The starting design was a 63-residue minibinder, modelled with one strand paired along the edge of a β-sheet in its target and two helices resting on the sheet's face. The target was an antibiotic biosynthesis monooxygenase from an Anaerolineae bacterium, or possibly one domain of it.

Target sequence: MAYLFIRHTVKDYPAWKAAFDSFIEMRRASGEKWYQIFHPTDDPNSLFLLFRWDTLTNVRTFMSNPELKKVMGTAEFTEAPEVPFFLKKYAQGKLS

Starting binder: SAKIVIPDAGNLSEEQLEQLLDLIERAAEKDEPAEIEIEASGGEEADRVIRRIIQLTVERLES

The predicted pose of the binder on its target:
Amino acid sequence: MAYLFIRHTVKDYPAWKAAFDSFIEMRRASGEKWYQIFHPTDDPNSLFLLFRWDTLTNVRTFMSNPELKKVMGTAEFTEAPEVPFFLKKYAQGKLS
Amino acid sequence: SAKIVIPDAGNLSEEQLEQLLDLIERAAEKDEPAEIEIEASGGEEADRVIRRIIQLTVERLES
């Protein structure tokens, strides 16, 4: 099991959410198991996204998709711990 | 999706934090999407609290 964290600031959450939801079948078919969206109540455009995926390989493959980057609106949406750092740290802990 | 509001996340007691993590964990166990609102003032304070909650969530799911 692998976890992806994305820090993302959007211009219009409802528009972003519609685009995000339009990829739900592709994400599930690619290996996404679930997601959680966190935001401050006073700033619904400031998003902290947590995803659970079946494998790290599948999440890396999906994140390389140019259509996803176009929908997400920016190539610089990794402002928090990157997927490799966050997931690698937990994988090392489980292996010991 | 579930909507969870956390009043004053900067002053969460250990009990409130455990209750929050239990709710998030139960949604994750059912493969249910969740939308979680954190009521925290100050951009940097909210950022730090939300990142910590996410880190703790992953730690519980992997335990």
């Amino acid at each position: 099991m692998a976890y992806l964290f994305i820090r993302h600031t959007v211009k219009d959450y409802p528009a972003w959410k519609a685009a995000f939801d339009s990829f739900i079948e592709m994400r599930r078919a690619s290996g996404e198991k679930w997601y959680q969206i966190f935001h401050p109540t006073d700033d619904p455009n400031s998003l902290f996204l947590l995803f659970r995926w079946d494998t790290l390989t599948n999440v890396r493959t999906f994140m390389s998709n140019p259509e996803l980057k176009k929908v997400m609106g920016t190539a610089e949406f990794t402002e928090a711990p990157e997927v490799p750092f966050f997931l690698k740290k937990y994988a090392q802990g489980k292996l010991s | 999706s579930a909507k969870i509001v956390i009043p004053d996340a900067g002053n969460l007691s250990e009990e409130q934090l455990e209750q929050l993590l239990d709710l998030i964990e139960r949604a994750a166990e059912k493969d249910e999407p969740a939308e979680i609102e954190i009521e925290a003032s100050g951009g940097e304070e909210a950022d730090r609290v939300i990142r910590r909650i996410i880190q703790l969530t992953v730690e519980r799911l992997e335990s």

Every structure and outcome here came from computer prediction, and none from a measurement.

On the binder's second strand, A34, I36 and I38 formed backbone hydrogen bonds with target Y35, I37, H39 and T41, while binder E35 reached target Y13. The first helix placed I24 against target F38 and A28 against target W34. The second laid I50, I54, V58 and L61 across a largely aromatic surface that included target Y3, F5, F38, F48 and L50. Each mutant was built on and compared with the best design so far, called the reference; all edits were to the binder.

## Mutant 1: P33→G + A34→M + E59→R

This mutant's affinity was estimated to be higher than that of the starting design. Binder M34 kept the backbone pairing, G33 drew away from target Y35, and R59 only grazed target G93. Nearby, binder E35 gained a salt bridge to target K17, although binder A28 lost its hydrogen bond to target W34. Removing the rigid proline may have let the strand settle differently, but no edit was tested alone. All three were carried forward.

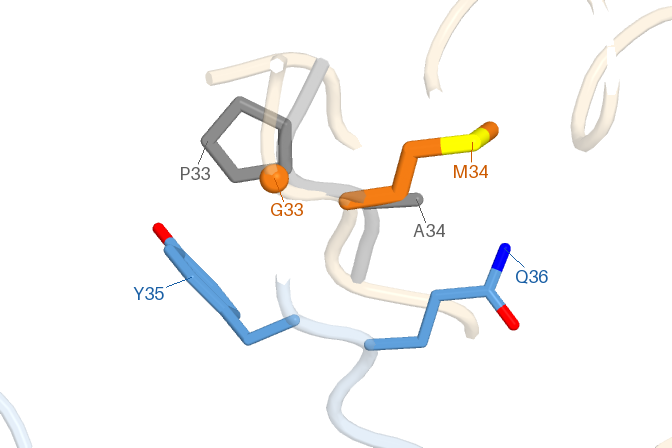
A34→M and P33→G beside target Y35 and Q36, with old side chains gray, new ones orange and target residues blue. Here and below, any dashes link polar atoms that lie close in one sampled model; the text goes by what most predictions agree on, which may be fewer bonds.

## Mutant 2: E32→K + I38→V + V58→D

The prediction for these edits was a probable large loss of affinity. The binder could no longer be placed reliably. In the reference, its V58 lay against target Y3 and L50, where a carboxylate would be costly to strip of water. That was a plausible cause, though inseparable from the loop and strand edits.

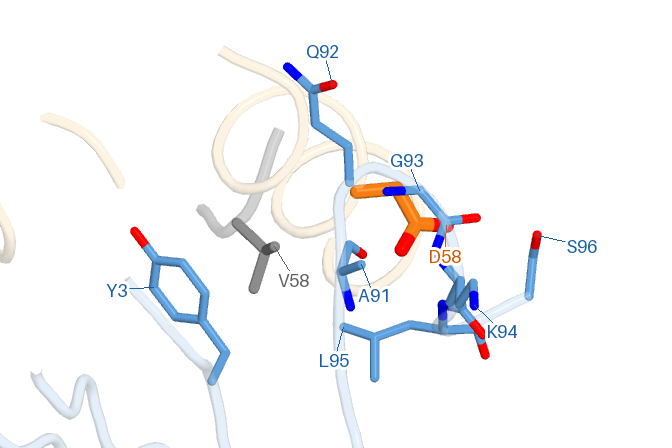
V58→D, laid onto the earlier pose, near target Y3, A91 and Q92.

## Mutant 3: G43→K

With G43→K, predicted recognition of the target improved over the reference. The glycine had made no lasting contact, whereas the lysine reached from the second helix to form a salt bridge with target D43. The new charge pair apparently outweighed the loss of hydrogen bonds from the backbone of binder I38 and E39 to target T41. The edit was kept.

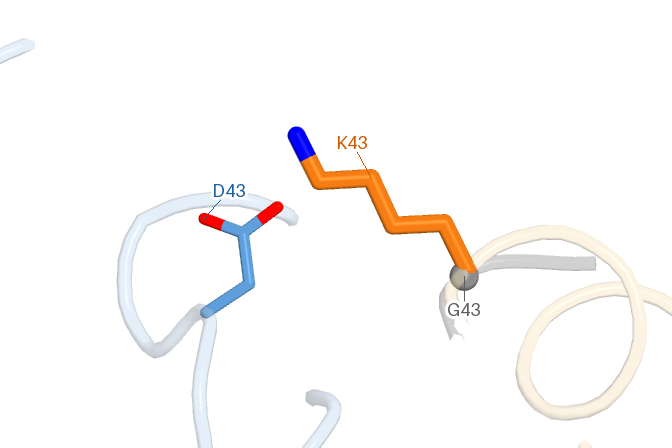
G43→K beside target D43.

## Mutant 4: V5→L + A28→Y + E39→M

Modelled recognition was far poorer in this mutant, and no dependable pose emerged. Binder A28 had fitted against target W34, where a tyrosine ring may have lacked room. Binder V5 and E39 had only brushed target T41, but their replacements could not be excluded as causes.

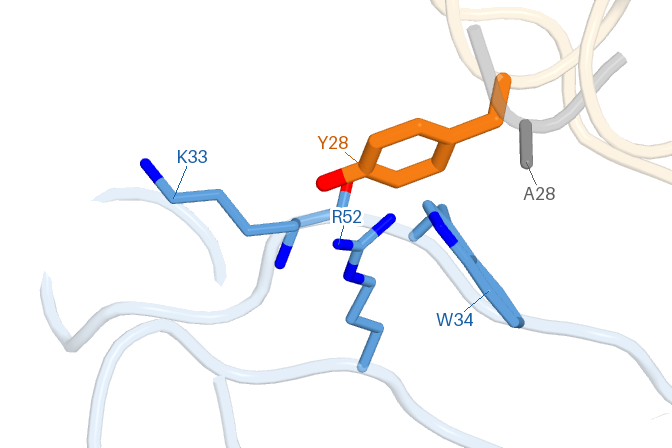
A28→Y, superimposed on the earlier pose, with target K33, W34 and R52.

## Mutant 5: E39→N + D47→S + T57→S

This mutant showed much poorer predicted binding, with its placement unresolved. Binder D47 had rested on target F48, while E39 and T57 had touched the target only lightly. The serines offered less surface for packing, but position 39 had also changed again, so the loss could not be assigned to one edit.

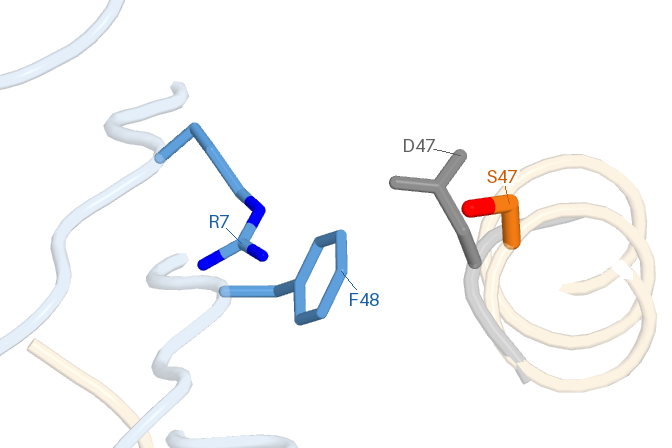
D47→S, laid onto the earlier pose, near target R7 and F48.

## Mutant 6: E37→Q

The affinity of E37→Q was estimated to be close to that of the reference. Glutamine preserved the packing against target H39 and added contact with target T41, suggesting that the charge here was dispensable. Meanwhile, binder E35 exchanged its salt bridge with target K17 for a hydrogen bond to target H39. The edit was not retained.

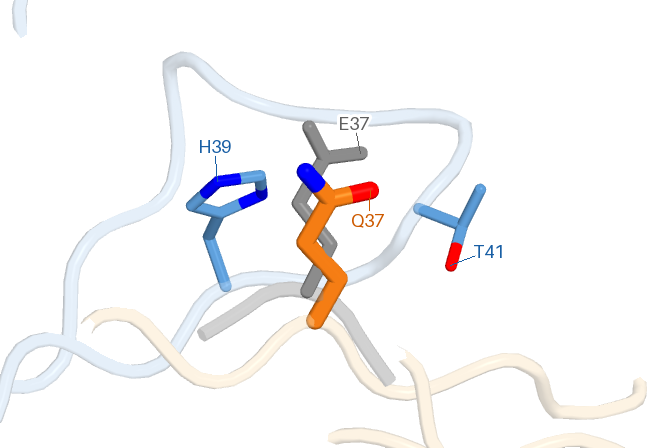
E37→Q beside target H39 and T41.

## Mutant 7: I36→M

For I36→M, the computation pointed to a probable loss of affinity. Methionine kept the backbone pairing and the contact with target F38, but lost the packing against target Q36. Isoleucine, branched near the backbone and well suited to strands, probably filled this site better than the flexible methionine. New hydrogen bonds elsewhere did not make up the difference.

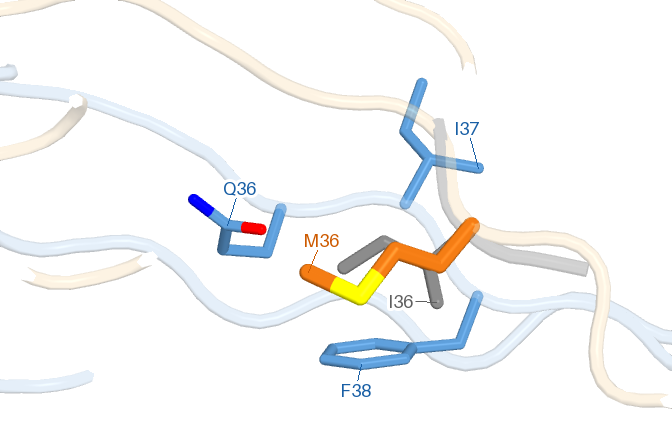
I36→M with target Q36, I37 and F38.

## Mutant 8: E39→L

With E39→L, predicted recognition was far poorer than in the reference, and the binder's position became uncertain. Its glutamate had made only glancing contact with target T41, so the contacts did not explain the result. Losing E39 might also have contributed to the outcomes of mutants 4 and 5.

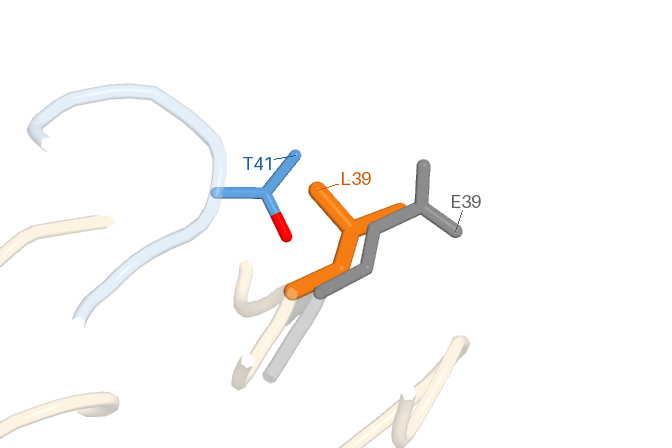
E39→L near target T41.

## Mutant 9: D31→G + K43→R + D47→E

Modelled recognition stayed intact after these edits, without improving. Binder R43 maintained the salt bridge to target D43, the longer E47 formed one with target R7, and G31 remained at the margin. The added charge pair brought no net benefit in this combination, perhaps because exposed salt bridges compete with water. The reference stood.

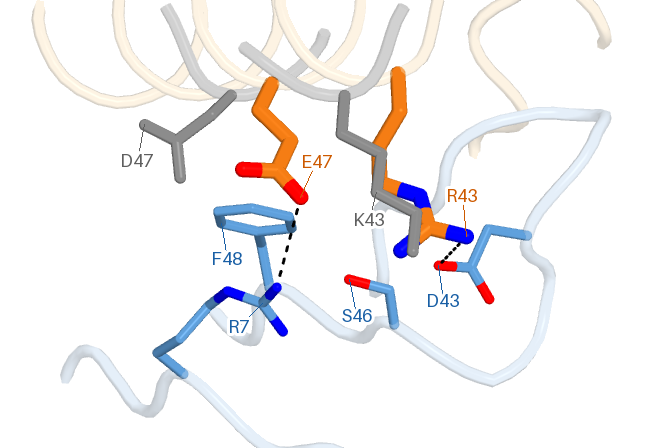
D47→E and K43→R with target R7, D43, S46 and F48.

## Mutant 10: M34→P + E35→R + E37→G

This mutant showed far poorer computed binding and gave no trustworthy pose. Each edit could have harmed the pairing strand. Proline lacks the amide hydrogen used in sheet bonding, arginine put a positive charge where glutamate had paired with target K17, and glycine removed the side chain that had lain on target H39.

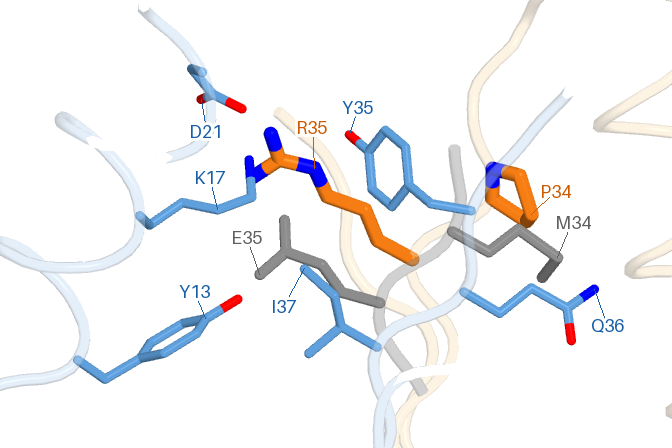
E35→R and M34→P, laid onto the earlier pose, near target Y13, K17, Y35 and I37.

## Mutant 11: I24→L

The affinity of I24→L was estimated to exceed that of the reference. Leucine packed against target Q36, which the isoleucine had only skimmed, and binder K43 added packing against target D43. Moving the branch point outward may have improved the fit, and leucine generally suits a helix better. This mutant became the reference.

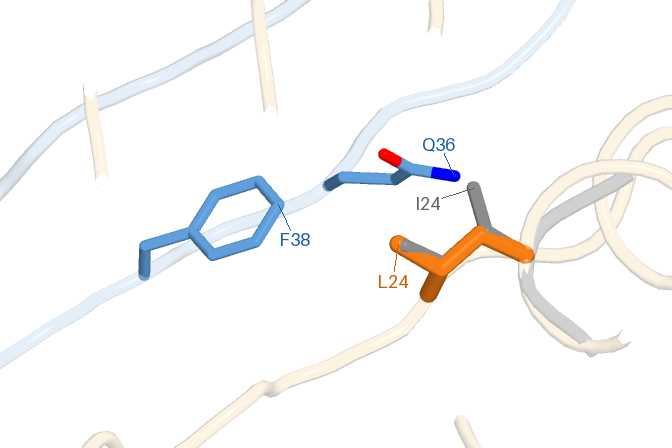
I24→L beside target Q36 and F38, with the old binder laid onto the new pose.

## Mutant 12: E35→V

The forecast for E35→V was a probable steep fall in affinity. No bound arrangement could be assigned with confidence. The glutamate had hydrogen-bonded to target Y13 and formed a salt bridge with target K17. Valine can do neither, and its preference for strands was apparently no substitute.

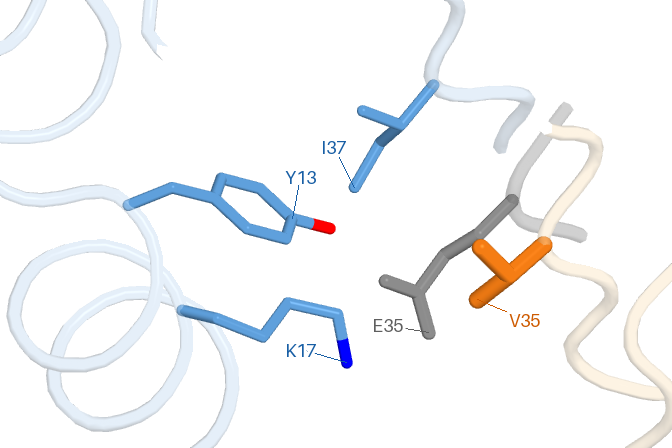
E35→V, superimposed on the earlier pose, with target Y13, K17 and I37.

## Mutant 13: E62→M

With E62→M, predicted recognition was about equal to that of the reference. Methionine gave up the hydrogen bond to target Y3 but still lay against that residue, and binder S1 gained a hydrogen bond to target Y35. The lost bond thus seemed minor or easily offset. The edit was not carried forward.

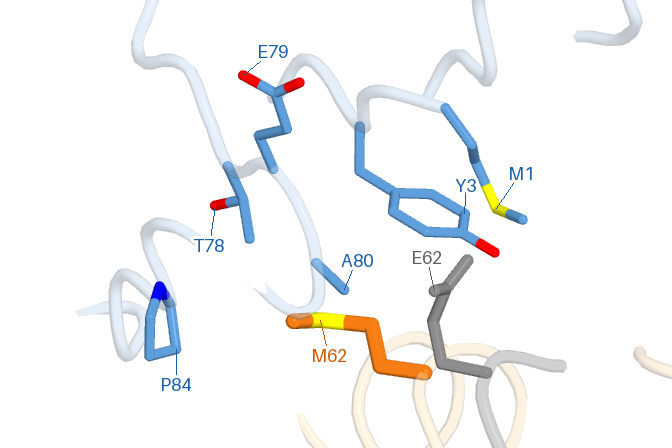
E62→M near target M1, Y3 and P84.

## Mutant 14: D31→S

Computed recognition was essentially unaffected by D31→S. Serine lost the aspartate's contact with target K33, and binder V58, L61 and E62 shed some packing. A new salt bridge between binder E25 and target R52 may have compensated. The reference remained in place.

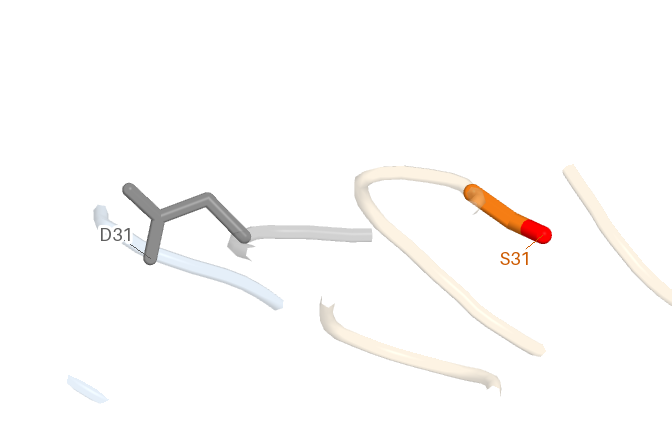
D31→S, with the old binder laid onto the new pose and no target residue near enough to draw.

## Mutant 15: G33→D

The G33→D mutant showed better predicted binding. Where glycine had scarcely met target Y35, aspartate packed against it, hydrogen-bonded to its backbone and formed a salt bridge with target R28. Binder A28 also regained its backbone hydrogen bond to target W34. These gains seemed to outweigh the like charge of nearby target E32, and the edit was kept.

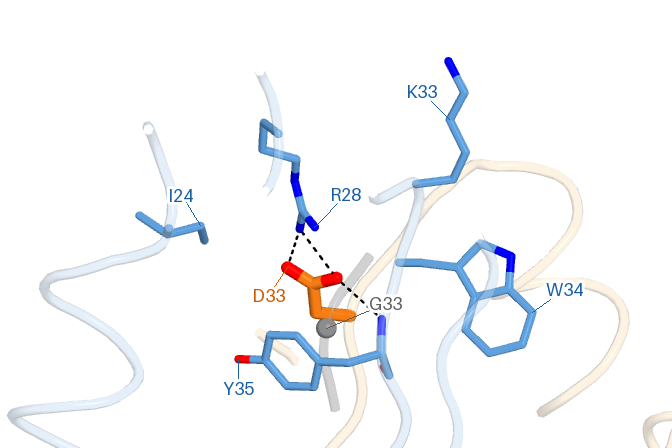
G33→D with target R28, K33, W34 and Y35.

## Mutant 16: I53→V

The affinity of I53→V was estimated to be far below that of the reference, and its pose was unreliable. Binder I53 had pressed on target F38, alongside binder L24, I36, I38, I50 and I54. Removing even one carbon may have loosened this cluster, where both helices and the pairing strand converged.

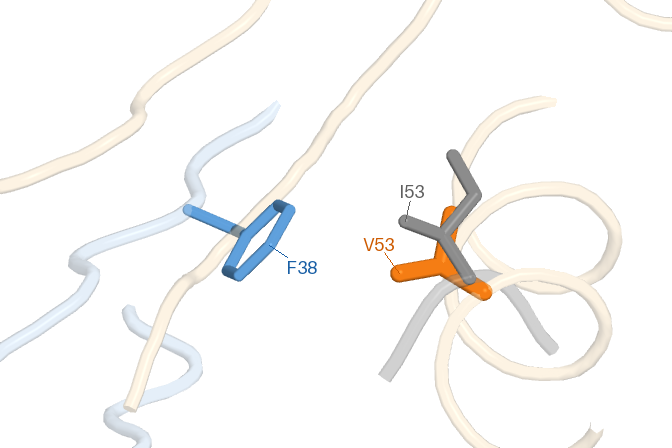
I53→V, laid onto the earlier pose, beside target F38.

## Mutant 17: I38→L + I54→V + L61→R

By prediction, these edits probably lowered affinity. Binder L38 and V54 kept their predecessors' partners, but R61 lost contact with target W34 and brought a positive charge near target R52. In the binder's first helix, L24 and A28 lost contacts as well. Repulsion and poorer packing at position 61 offered a reasonable explanation, though that edit was never isolated. None of the three was kept.

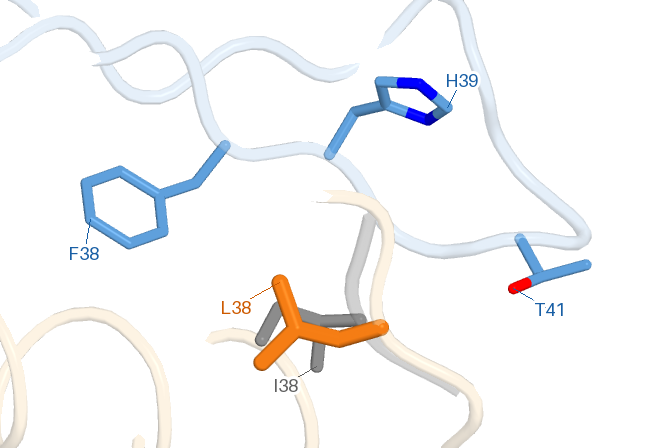
I38→L with target F38, H39 and T41.

## The resulting design and its interface

The best design overall was mutant 15, which differed from the start by I24→L + P33→D + A34→M + G43→K + E59→R. Its interface was modelled with confidence, and its predicted binding was far better than that of the starting design.

Final binder: SAKIVIPDAGNLSEEQLEQLLDLLERAAEKDEDMEIEIEASGKEEADRVIRRIIQLTVRRLES

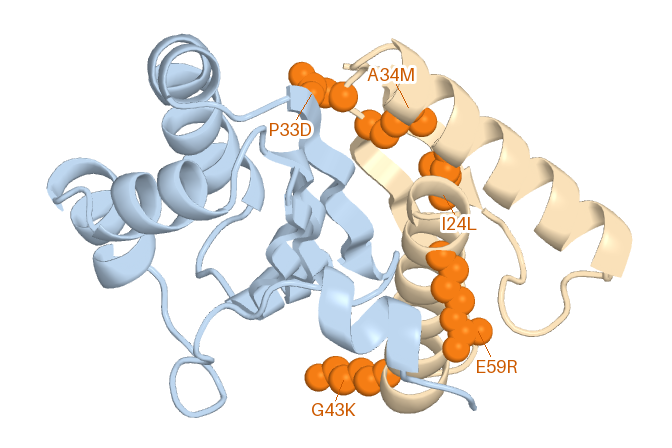
The whole final complex, with the target pale blue, the binder pale orange and side chains that differ from the start as orange spheres.

The predictions favored a binder that extended the target's sheet through the backbone of positions 34, 36 and 38 and covered its aromatic face with closely fitted aliphatic side chains. Around target F38, they preferred leucine to isoleucine at binder position 24, isoleucine to methionine at 36, and isoleucine to valine at 53. Binder I50, I54, V58 and L61 completed the nonpolar cover, although none was tested alone.

Around that core, the predictions favored complementary charges: binder aspartate at 33 for target R28, glutamate at 35 for target K17 and Y13, and a basic residue at 43 for target D43. They also favored keeping binder E39, for reasons its contacts did not reveal. Binder positions 31, 37 and 62 tolerated the replacements tried.

The clearest changes to avoid were nonpolar replacements for binder E35 or E39 and a shorter side chain at 53. Combined edits gave less certain warnings against proline within the pairing strand, a bulky ring at 28, and charge at 58 or 61.